Reading a minibinder interface on a carboxymuconolactone decarboxylase-like protein, one change at a time

The surface covered here is mostly helical, with two loops at its edges, and it is strongly basic. Arginines and lysines dominate it, a few acidic residues sit among them, and the greasy ground between is limited: a valine, a couple of leucines and some methionines. The protein is a carboxymuconolactone decarboxylase-like domain-containing protein from bacteria, and the sequence used may be only one domain of it. The binder is a 63-residue helical minibinder. Everything below, structures and verdicts alike, is computed: complexes were modelled and their interfaces scored, and nothing was measured at the bench.

Target sequence: MKQTDEEKLKRSRAFLQKLKEARGGKIMDSHRTMGNDPSLVKMFLEQYVNCNKKDVQIPRKYRELIVMAIGMATGTETTMKVHSRLALENGATLDEIFEVIRIIFFTCGVTKLLPILETLDMFEPIDEN
Starting binder sequence: SPKDELLEFLKNSGDKIAEKNAEEIAEDFEDIKNGKGISLADLFEDYALPYKIQDKVLELKRA

A model of the two together, with the target as the first chain:
């Protein structure tokens, strides 16, 4: 089932082309599905640009640690996996990632802590011996 | 080539999304390696790539 109003479709196509340009020339089918509602794809385009392109001040390492922390707090495995790797690629250290993990534990509790450690299986366990 | 090595890795990865989209992911990787196209964050999140594939992409990008 898809949008059939031609004026809405015209608006959505224009927003999808702008989103494609902002994303370096490529969009996904999930973005095209937003195009069933021109207001939704417009809002997504504006937020994508506002978050990722406009007036970026925070250095890349810290930006990745922040998004990683959001993934940890929300329990979003894809977000915490992607942004922990990208934080490391941009110079974050094991100590910095574990500092974020300690902040999440203090603010969100053990219920968030243990699944985070299971999800981020790049960190090797320490043998008590 | 790094693109062809990634393509073969993706096709044999055991990850259904990565196997289905292997050609597109490998093309996105080539663009990223050439300083254009989508971001690494967009690539990894768009396909929900697991760590083993993320690590391979990063390894080949450095090569």
């Amino acid at each position: 089932m898809k949008q059939t109003d031609e004026e809405k479709l015209k608006r959505s196509r224009a927003f999808l082309q702008k989103l494609k340009e902002a994303r370096g020339g490529k969009i996904m089918d999930s973005h095209r599905t937003m195009g069933n509602d021109p207001s939704l794809v417009k809002m997504f385009l504006e937020q994508y640009v506002n978050c990722n392109k406009k007036d970026v001040q925070i250095p890349r390492k810290y930006r990745e640690l922040i998004v990683m922390a959001i993934g940890m707090a929300t329990g979003t495995e894809t977000t915490m996996k992607v942004h922990s790797r990208l934080a490391l690629e941009n110079g974050a250290t094991l100590d910095e990632i574990f500092e974020v993990i300690r902040i999440i534990f203090f603010t969100c509790g053990v219920t968030k802590l243990l699944p985070i450690l299971e999800t981020l299986d790049m960190f090797e366990p320490i043998d008590e011996n | 080539s790094p693109k062809d090595e990634l393509l073969e890795f993706l096709k044999n990865s055991g990850d259904k999304i990565a196997e289905k989209n292997a050609e597109e992911i490998a093309e996105d990787f080539e663009d990223i390696k050439n300083g254009k196209g989508i971001s690494l964050a967009d690539l990894f999140e768009d396909y929900a790539l697991p760590y083993k594939i993320q690590d391979k992409v990063l390894e080949l990008k450095r090569a």

In the starting model, the binder's helix 2 reaches the target's K26 through E24 and D28. Its helix 3 carries D42 and D46, which both pair with the target's R23, and F44, which sits on V82 and L86. Its helix 4 brings Y51, Q54, D55, L58 and R62 to the stretch from K81 to E89 and to the loop around L120 and M122. Each mutant below is made on the parent sequence, meaning the best design at that point, and is compared with it.

The first mutant is E24R, on the binder's helix 2. Where E24R is made, this binder's predicted affinity slips. In the parent sequence, E24 forms a salt bridge with the target's K26 and lies against it. The mutant's model is too uncertain to say where R24 ends up, so there are no new contacts to read. The likely reason is charge: arginine puts a positive group where a negative one was facing a lysine, so attraction gives way to repulsion. The parent sequence stays as it was.

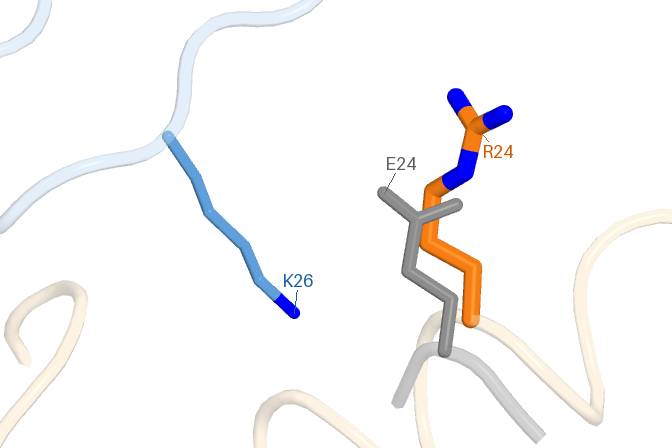
Close-up of E24R, with the old side chain in gray, the new one in orange and the target's K26 in blue. In every panel, a dashed line is a polar contact in that particular model; the description keeps to bonds found in a majority of the models.

Next is E45L, on helix 3 of the binder. Per the model, binding after E45L, relative to the running best, moves downward. E45 starts out resting on the target's V82 and H83, with a hydrogen bond to H83. Leucine cannot make a side-chain hydrogen bond, so losing that polar link is a plausible cause. It remains a guess, because the model gives no trustworthy position for L45. The change is dropped and E45 stays.

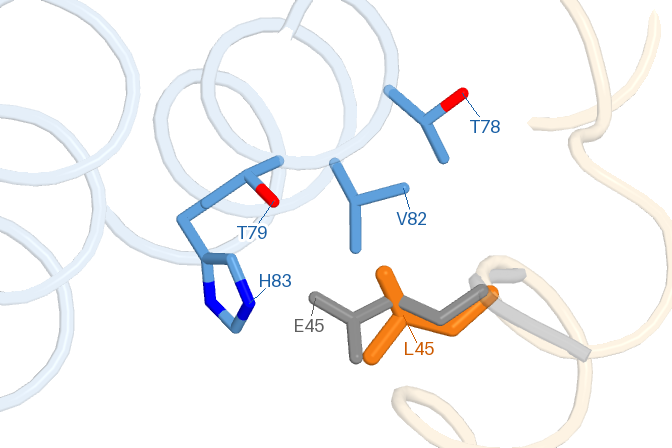
Close-up of E45L, showing the target's T78, T79, V82 and H83.

The third mutant is A41E, also on helix 3, near its start. Introducing A41E is expected to raise binding to the target. A41 is a small side chain that only grazes V82, H83 and L86. E41 reaches further: it makes a salt bridge with the target's R63 and lies against H83 and L86. It also comes close to the target's E64, a like charge that probably costs something. Around it, the binder's Y47 picks up a hydrogen bond to K26 and A48 now touches T78, while E45 loses its packing on H83 and Y51 its packing on R85. The simplest inference is that a negative charge pays off beside an arginine, even with a glutamate nearby. A41E is carried forward, and the parent sequence now has E41.

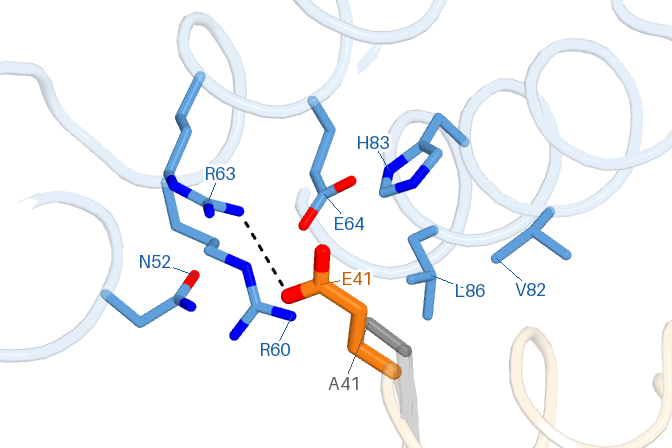
Close-up of A41E, showing the target's N52, R60, R63, E64, V82, H83 and L86.

Then comes Y51F, on helix 4. By the model's reckoning, Y51F leaves the binder a weaker binder. Y51 lies over K81, L120 and M122 of the target and hydrogen-bonds to S84. Phenylalanine keeps the ring but has no hydroxyl, so the bond to S84 is the obvious thing to lose. This mutant has no reliable modelled pose, though, so the loss can't be seen directly. Y51 is kept.

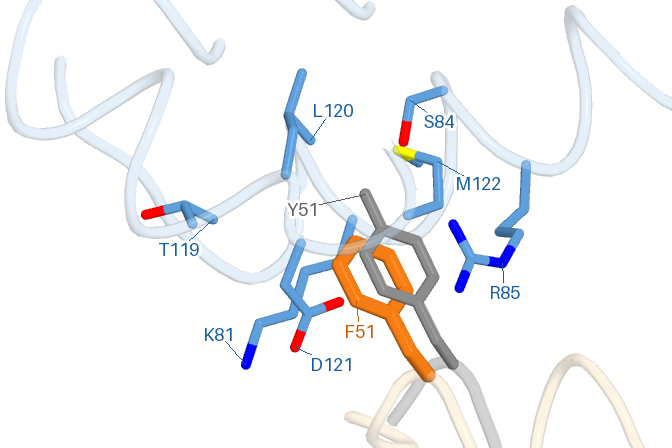
Close-up of Y51F, showing the target's K81, S84, R85, T119, L120, D121 and M122.

Back at position 45 on helix 3, the change is E45K. Where E45K is made, this binder's affinity slips in the prediction. The contacts of the residue itself hardly explain it: K45 still rests on V82 and still hydrogen-bonds to H83, just as E45 does. Elsewhere, Y51 and D55 gain packing on the target's R85, while A48 loses T78 and L58 loses R85. What does change is the sign of the charge, and a lysine facing such a basic surface is probably unwelcome. That is an inference from the surroundings, not something the contact list shows. The parent sequence keeps E45.

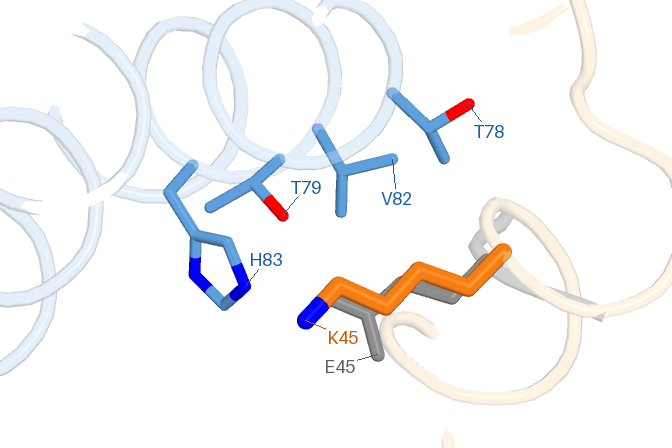
Close-up of E45K, showing the target's T78, T79, V82 and H83.

The next mutant is L49F, in the short loop between the binder's helices 3 and 4. Per the model, binding after L49F, relative to the running best, moves upward. Neither L49 nor F49 holds a steady contact with the target, and no neighbouring contact changes either, so the interface offers no explanation. An effect within the binder, such as a larger aromatic side chain steadying the loop, is possible, but nothing here demonstrates it. The change is carried forward, so the parent sequence now has both E41 and F49.

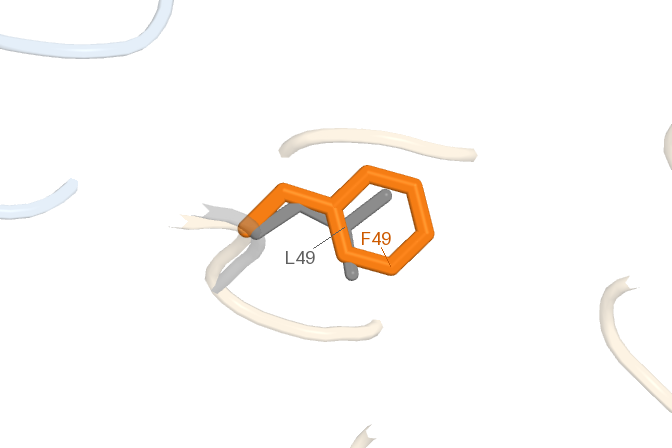
Close-up of L49F, where no target residue lies close enough to be drawn.

With those two changes in place, Y51F is made again on helix 4. Introducing Y51F is predicted to lower binding to the target. This time the pose is readable. F51 still covers K81, L120 and M122, and even adds packing on R85, but the hydrogen bond that Y51 makes to S84 is gone. So the ring keeps its place and the hydroxyl is what is missing, which suggests that the extra packing doesn't make up for the lost polar contact. The parent sequence keeps Y51.

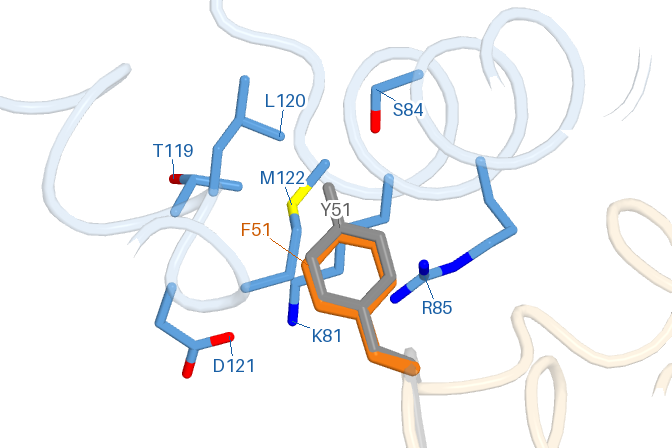
Close-up of Y51F on the updated parent sequence, showing the target's K81, S84, R85, T119, L120, D121 and M122.

Now F44V, in the middle of helix 3. F44V leaves the binder a far weaker binder, as modelled. F44 sits on V82 and L86, part of the small hydrophobic patch in this basic surface. Valine is also hydrophobic, but it is much smaller and has no ring, so it probably can't fill the same space. The model finds no dependable pose for the mutant, so the new contacts are unknown. F44 stays in the parent sequence.

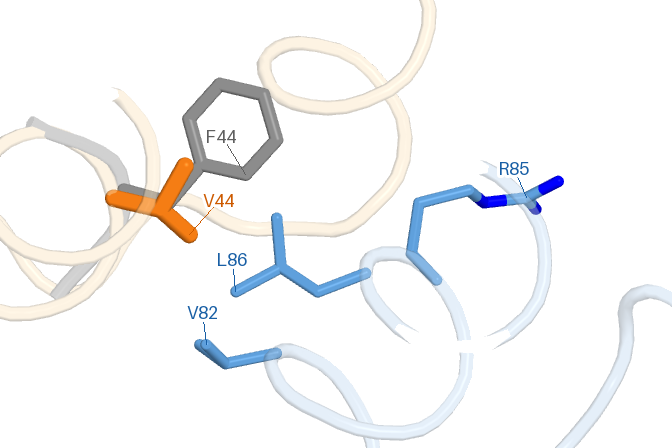
Close-up of F44V, showing the target's V82, R85 and L86.

On helix 4, the next change is D55E. Where D55E is made, this binder's predicted affinity is preserved, more or less. D55 makes a salt bridge with the target's R85. E55 makes the same salt bridge and also lies against R85. Glutamate is one carbon longer with the same charge, so it seems able to do the same job, and the added packing brings no visible benefit. As a near tie, it isn't adopted, and D55 remains.

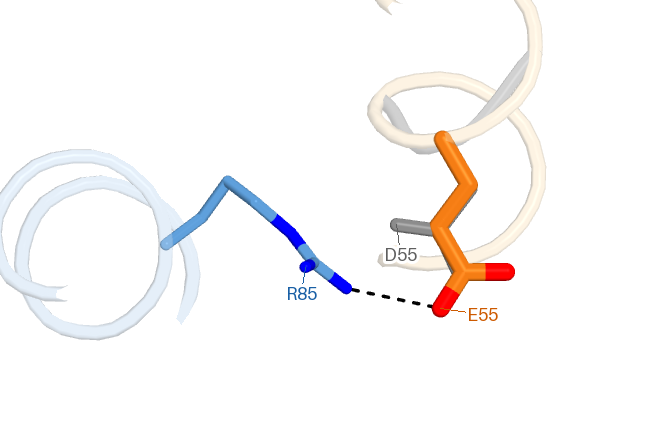
Close-up of D55E, showing the target's R85.

E45L is then made a second time, now on the parent sequence with E41 and F49. Per the model, binding after E45L, relative to the running best, moves neither up nor down to any real extent. L45 keeps the packing on V82 and gives up the hydrogen bond to H83, while Y51 gains packing on R85. Those shifts may roughly cancel. The same change looks worse on the starting design, so its effect seems to depend on the rest of the binder, and which of the two earlier changes matters can't be told from this. E45 stays.

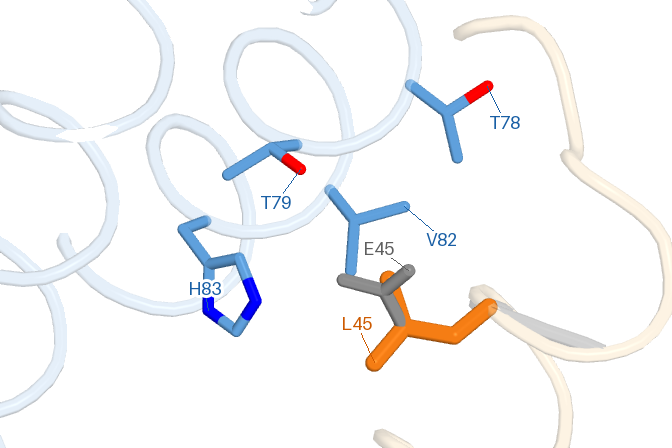
Close-up of E45L on the updated parent sequence, showing the target's T78, T79, V82 and H83.

The mutant after that is Q54M, on helix 4, one position before D55. Introducing Q54M is expected to raise binding to the target by a wide margin. Q54 touches only R85. M54 spreads over K81, V82 and R85, and the binder's Y51 gains packing on R85 as well. Methionine is uncharged, flexible and greasier than glutamine, so it probably suits a spot where a valine lies between the carbon chains of a lysine and an arginine. The change is carried forward, and the parent sequence now has E41, F49 and M54.

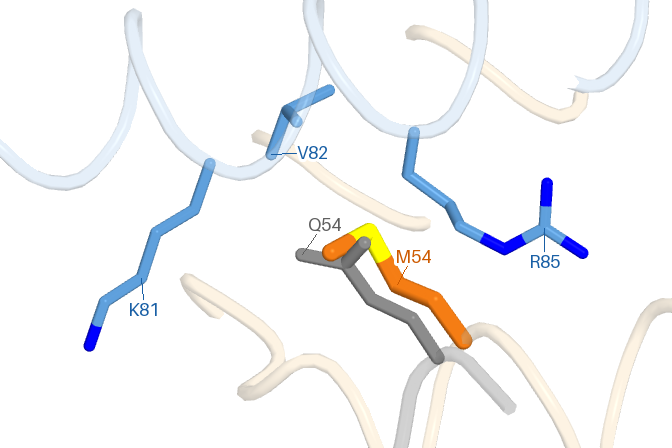
Close-up of Q54M, showing the target's K81, V82 and R85.

D46F comes next, near the end of helix 3. D46F leaves the binder a weaker binder, according to the prediction. D46 does two things: it forms a salt bridge with the target's R23 and rests on M28. F46 keeps the contact with M28 but can't pair with the arginine. Nearby, D42 loses its packing on R23 and its hydrogen bond to Y48, and D28 loses its packing on K26. The likely lesson is that the charge at this position is worth more than an aromatic ring. D46 is kept.

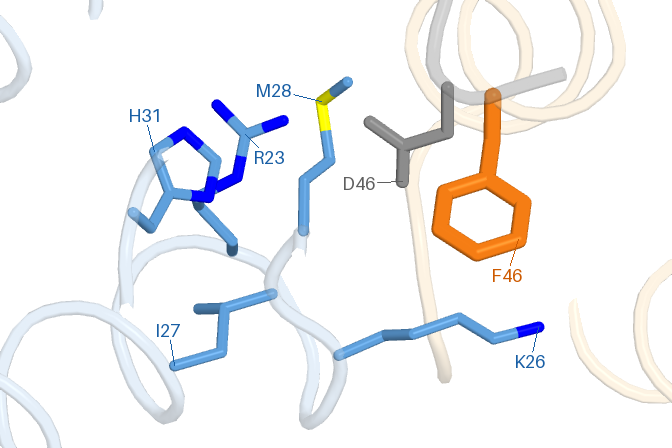
Close-up of D46F, showing the target's R23, K26, I27, M28 and H31.

The next change is I38E, in the loop leading into helix 3. Where I38E is made, this binder's affinity is preserved, or close to it, in the model. I38 lies along the target's K26. E38 does too, and it adds a salt bridge with R23, while the binder's E24 loses its packing on K26. An acid would be expected to do well here, but R23 is already paired with D42 and D46, so a further negative charge may add little. The parent sequence keeps I38.

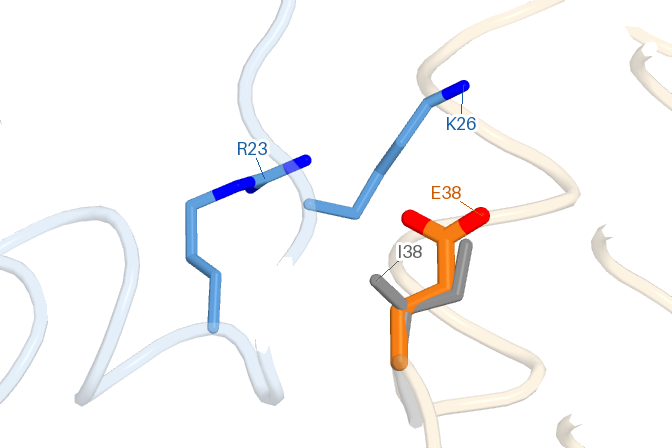
Close-up of I38E, showing the target's R23 and K26.

At position 55 on helix 4, the change is now D55Y. Per the model, binding after D55Y, relative to the running best, moves sharply downward. Y55 lies against R85, but the salt bridge that D55 makes with that arginine is lost. Two contacts appear elsewhere, a salt bridge from E41 to the target's R60 and packing of Y51 on D121, and they evidently don't compensate. Since D55E keeps the charge and holds level, the missing negative charge is the likeliest reason, though tyrosine's bulk may contribute. D55 stays.

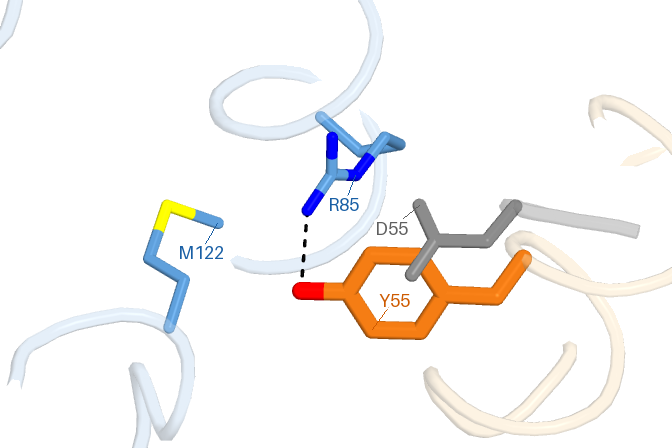
Close-up of D55Y, showing the target's R85 and M122.

Position 24 on helix 2 comes up again with E24D. Introducing E24D is predicted to leave binding to the target about intact. E24 packs against K26 and forms a salt bridge with it, whereas the shorter D24 only just reaches that lysine. So this salt bridge seems to matter less than the avoidance of a positive charge, given that E24R does worse. D28 also pairs with K26 in the parent sequence, which may soften the loss. E24 is retained.

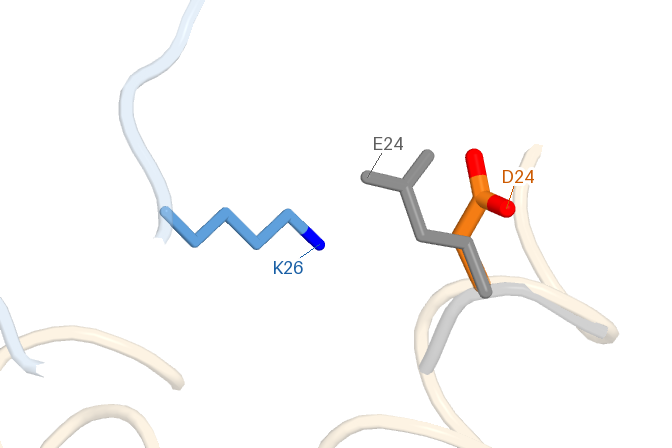
Close-up of E24D, showing the target's K26.

The last mutant is I38L, in the loop before helix 3. I38L leaves the binder an equally good binder, or nearly so, by the computed ranking. L38 touches R23 as well as K26, and E41 gains a salt bridge with R60, yet neither shifts the prediction noticeably. Isoleucine and leucine are the same size and equally uncharged, so a near tie is unsurprising. The parent sequence stands.

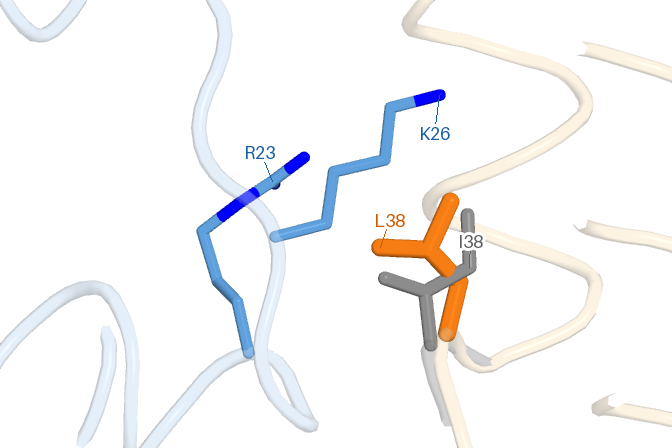
Close-up of I38L, showing the target's R23 and K26.

The best design overall is therefore the starting binder with A41E, L49F and Q54M, and it is predicted to bind far better than the start.

Final binder sequence: SPKDELLEFLKNSGDKIAEKNAEEIAEDFEDIKNGKGISLEDLFEDYAFPYKIMDKVLELKRA

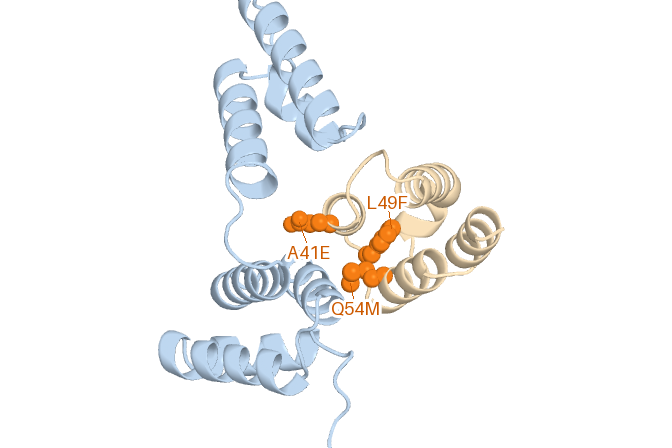
The whole final complex, with the target in pale blue, the binder in pale orange and the side chains that differ from the start as orange spheres.

So what does this target want from a binder? The predictions favor acidic side chains facing its arginines and lysines. D55 against R85 is the clearest case: glutamate is tolerated there and tyrosine is heavily penalized. D46 against R23 outdoes phenylalanine, and E41 beside R63 improves on alanine. At position 24, either acid will do, but arginine is disfavored.

The greasy contacts need the right size and shape. Position 44 wants phenylalanine over V82 and L86, with valine a poor substitute. Position 54 favors methionine over glutamine across K81, V82 and R85. Position 51 wants tyrosine, since phenylalanine loses the bond to S84 and ranks lower both times.

Some positions are more forgiving. Position 38 accepts isoleucine, leucine or glutamate about equally. Position 45 is less settled: leucine does worse on the start but holds level later, while lysine does worse. Phenylalanine at 49 helps for reasons the contacts don't reveal, so it is a poor basis for a general rule. Above all, avoid adding positive charge against this basic surface, and don't trade a working salt bridge for an aromatic ring.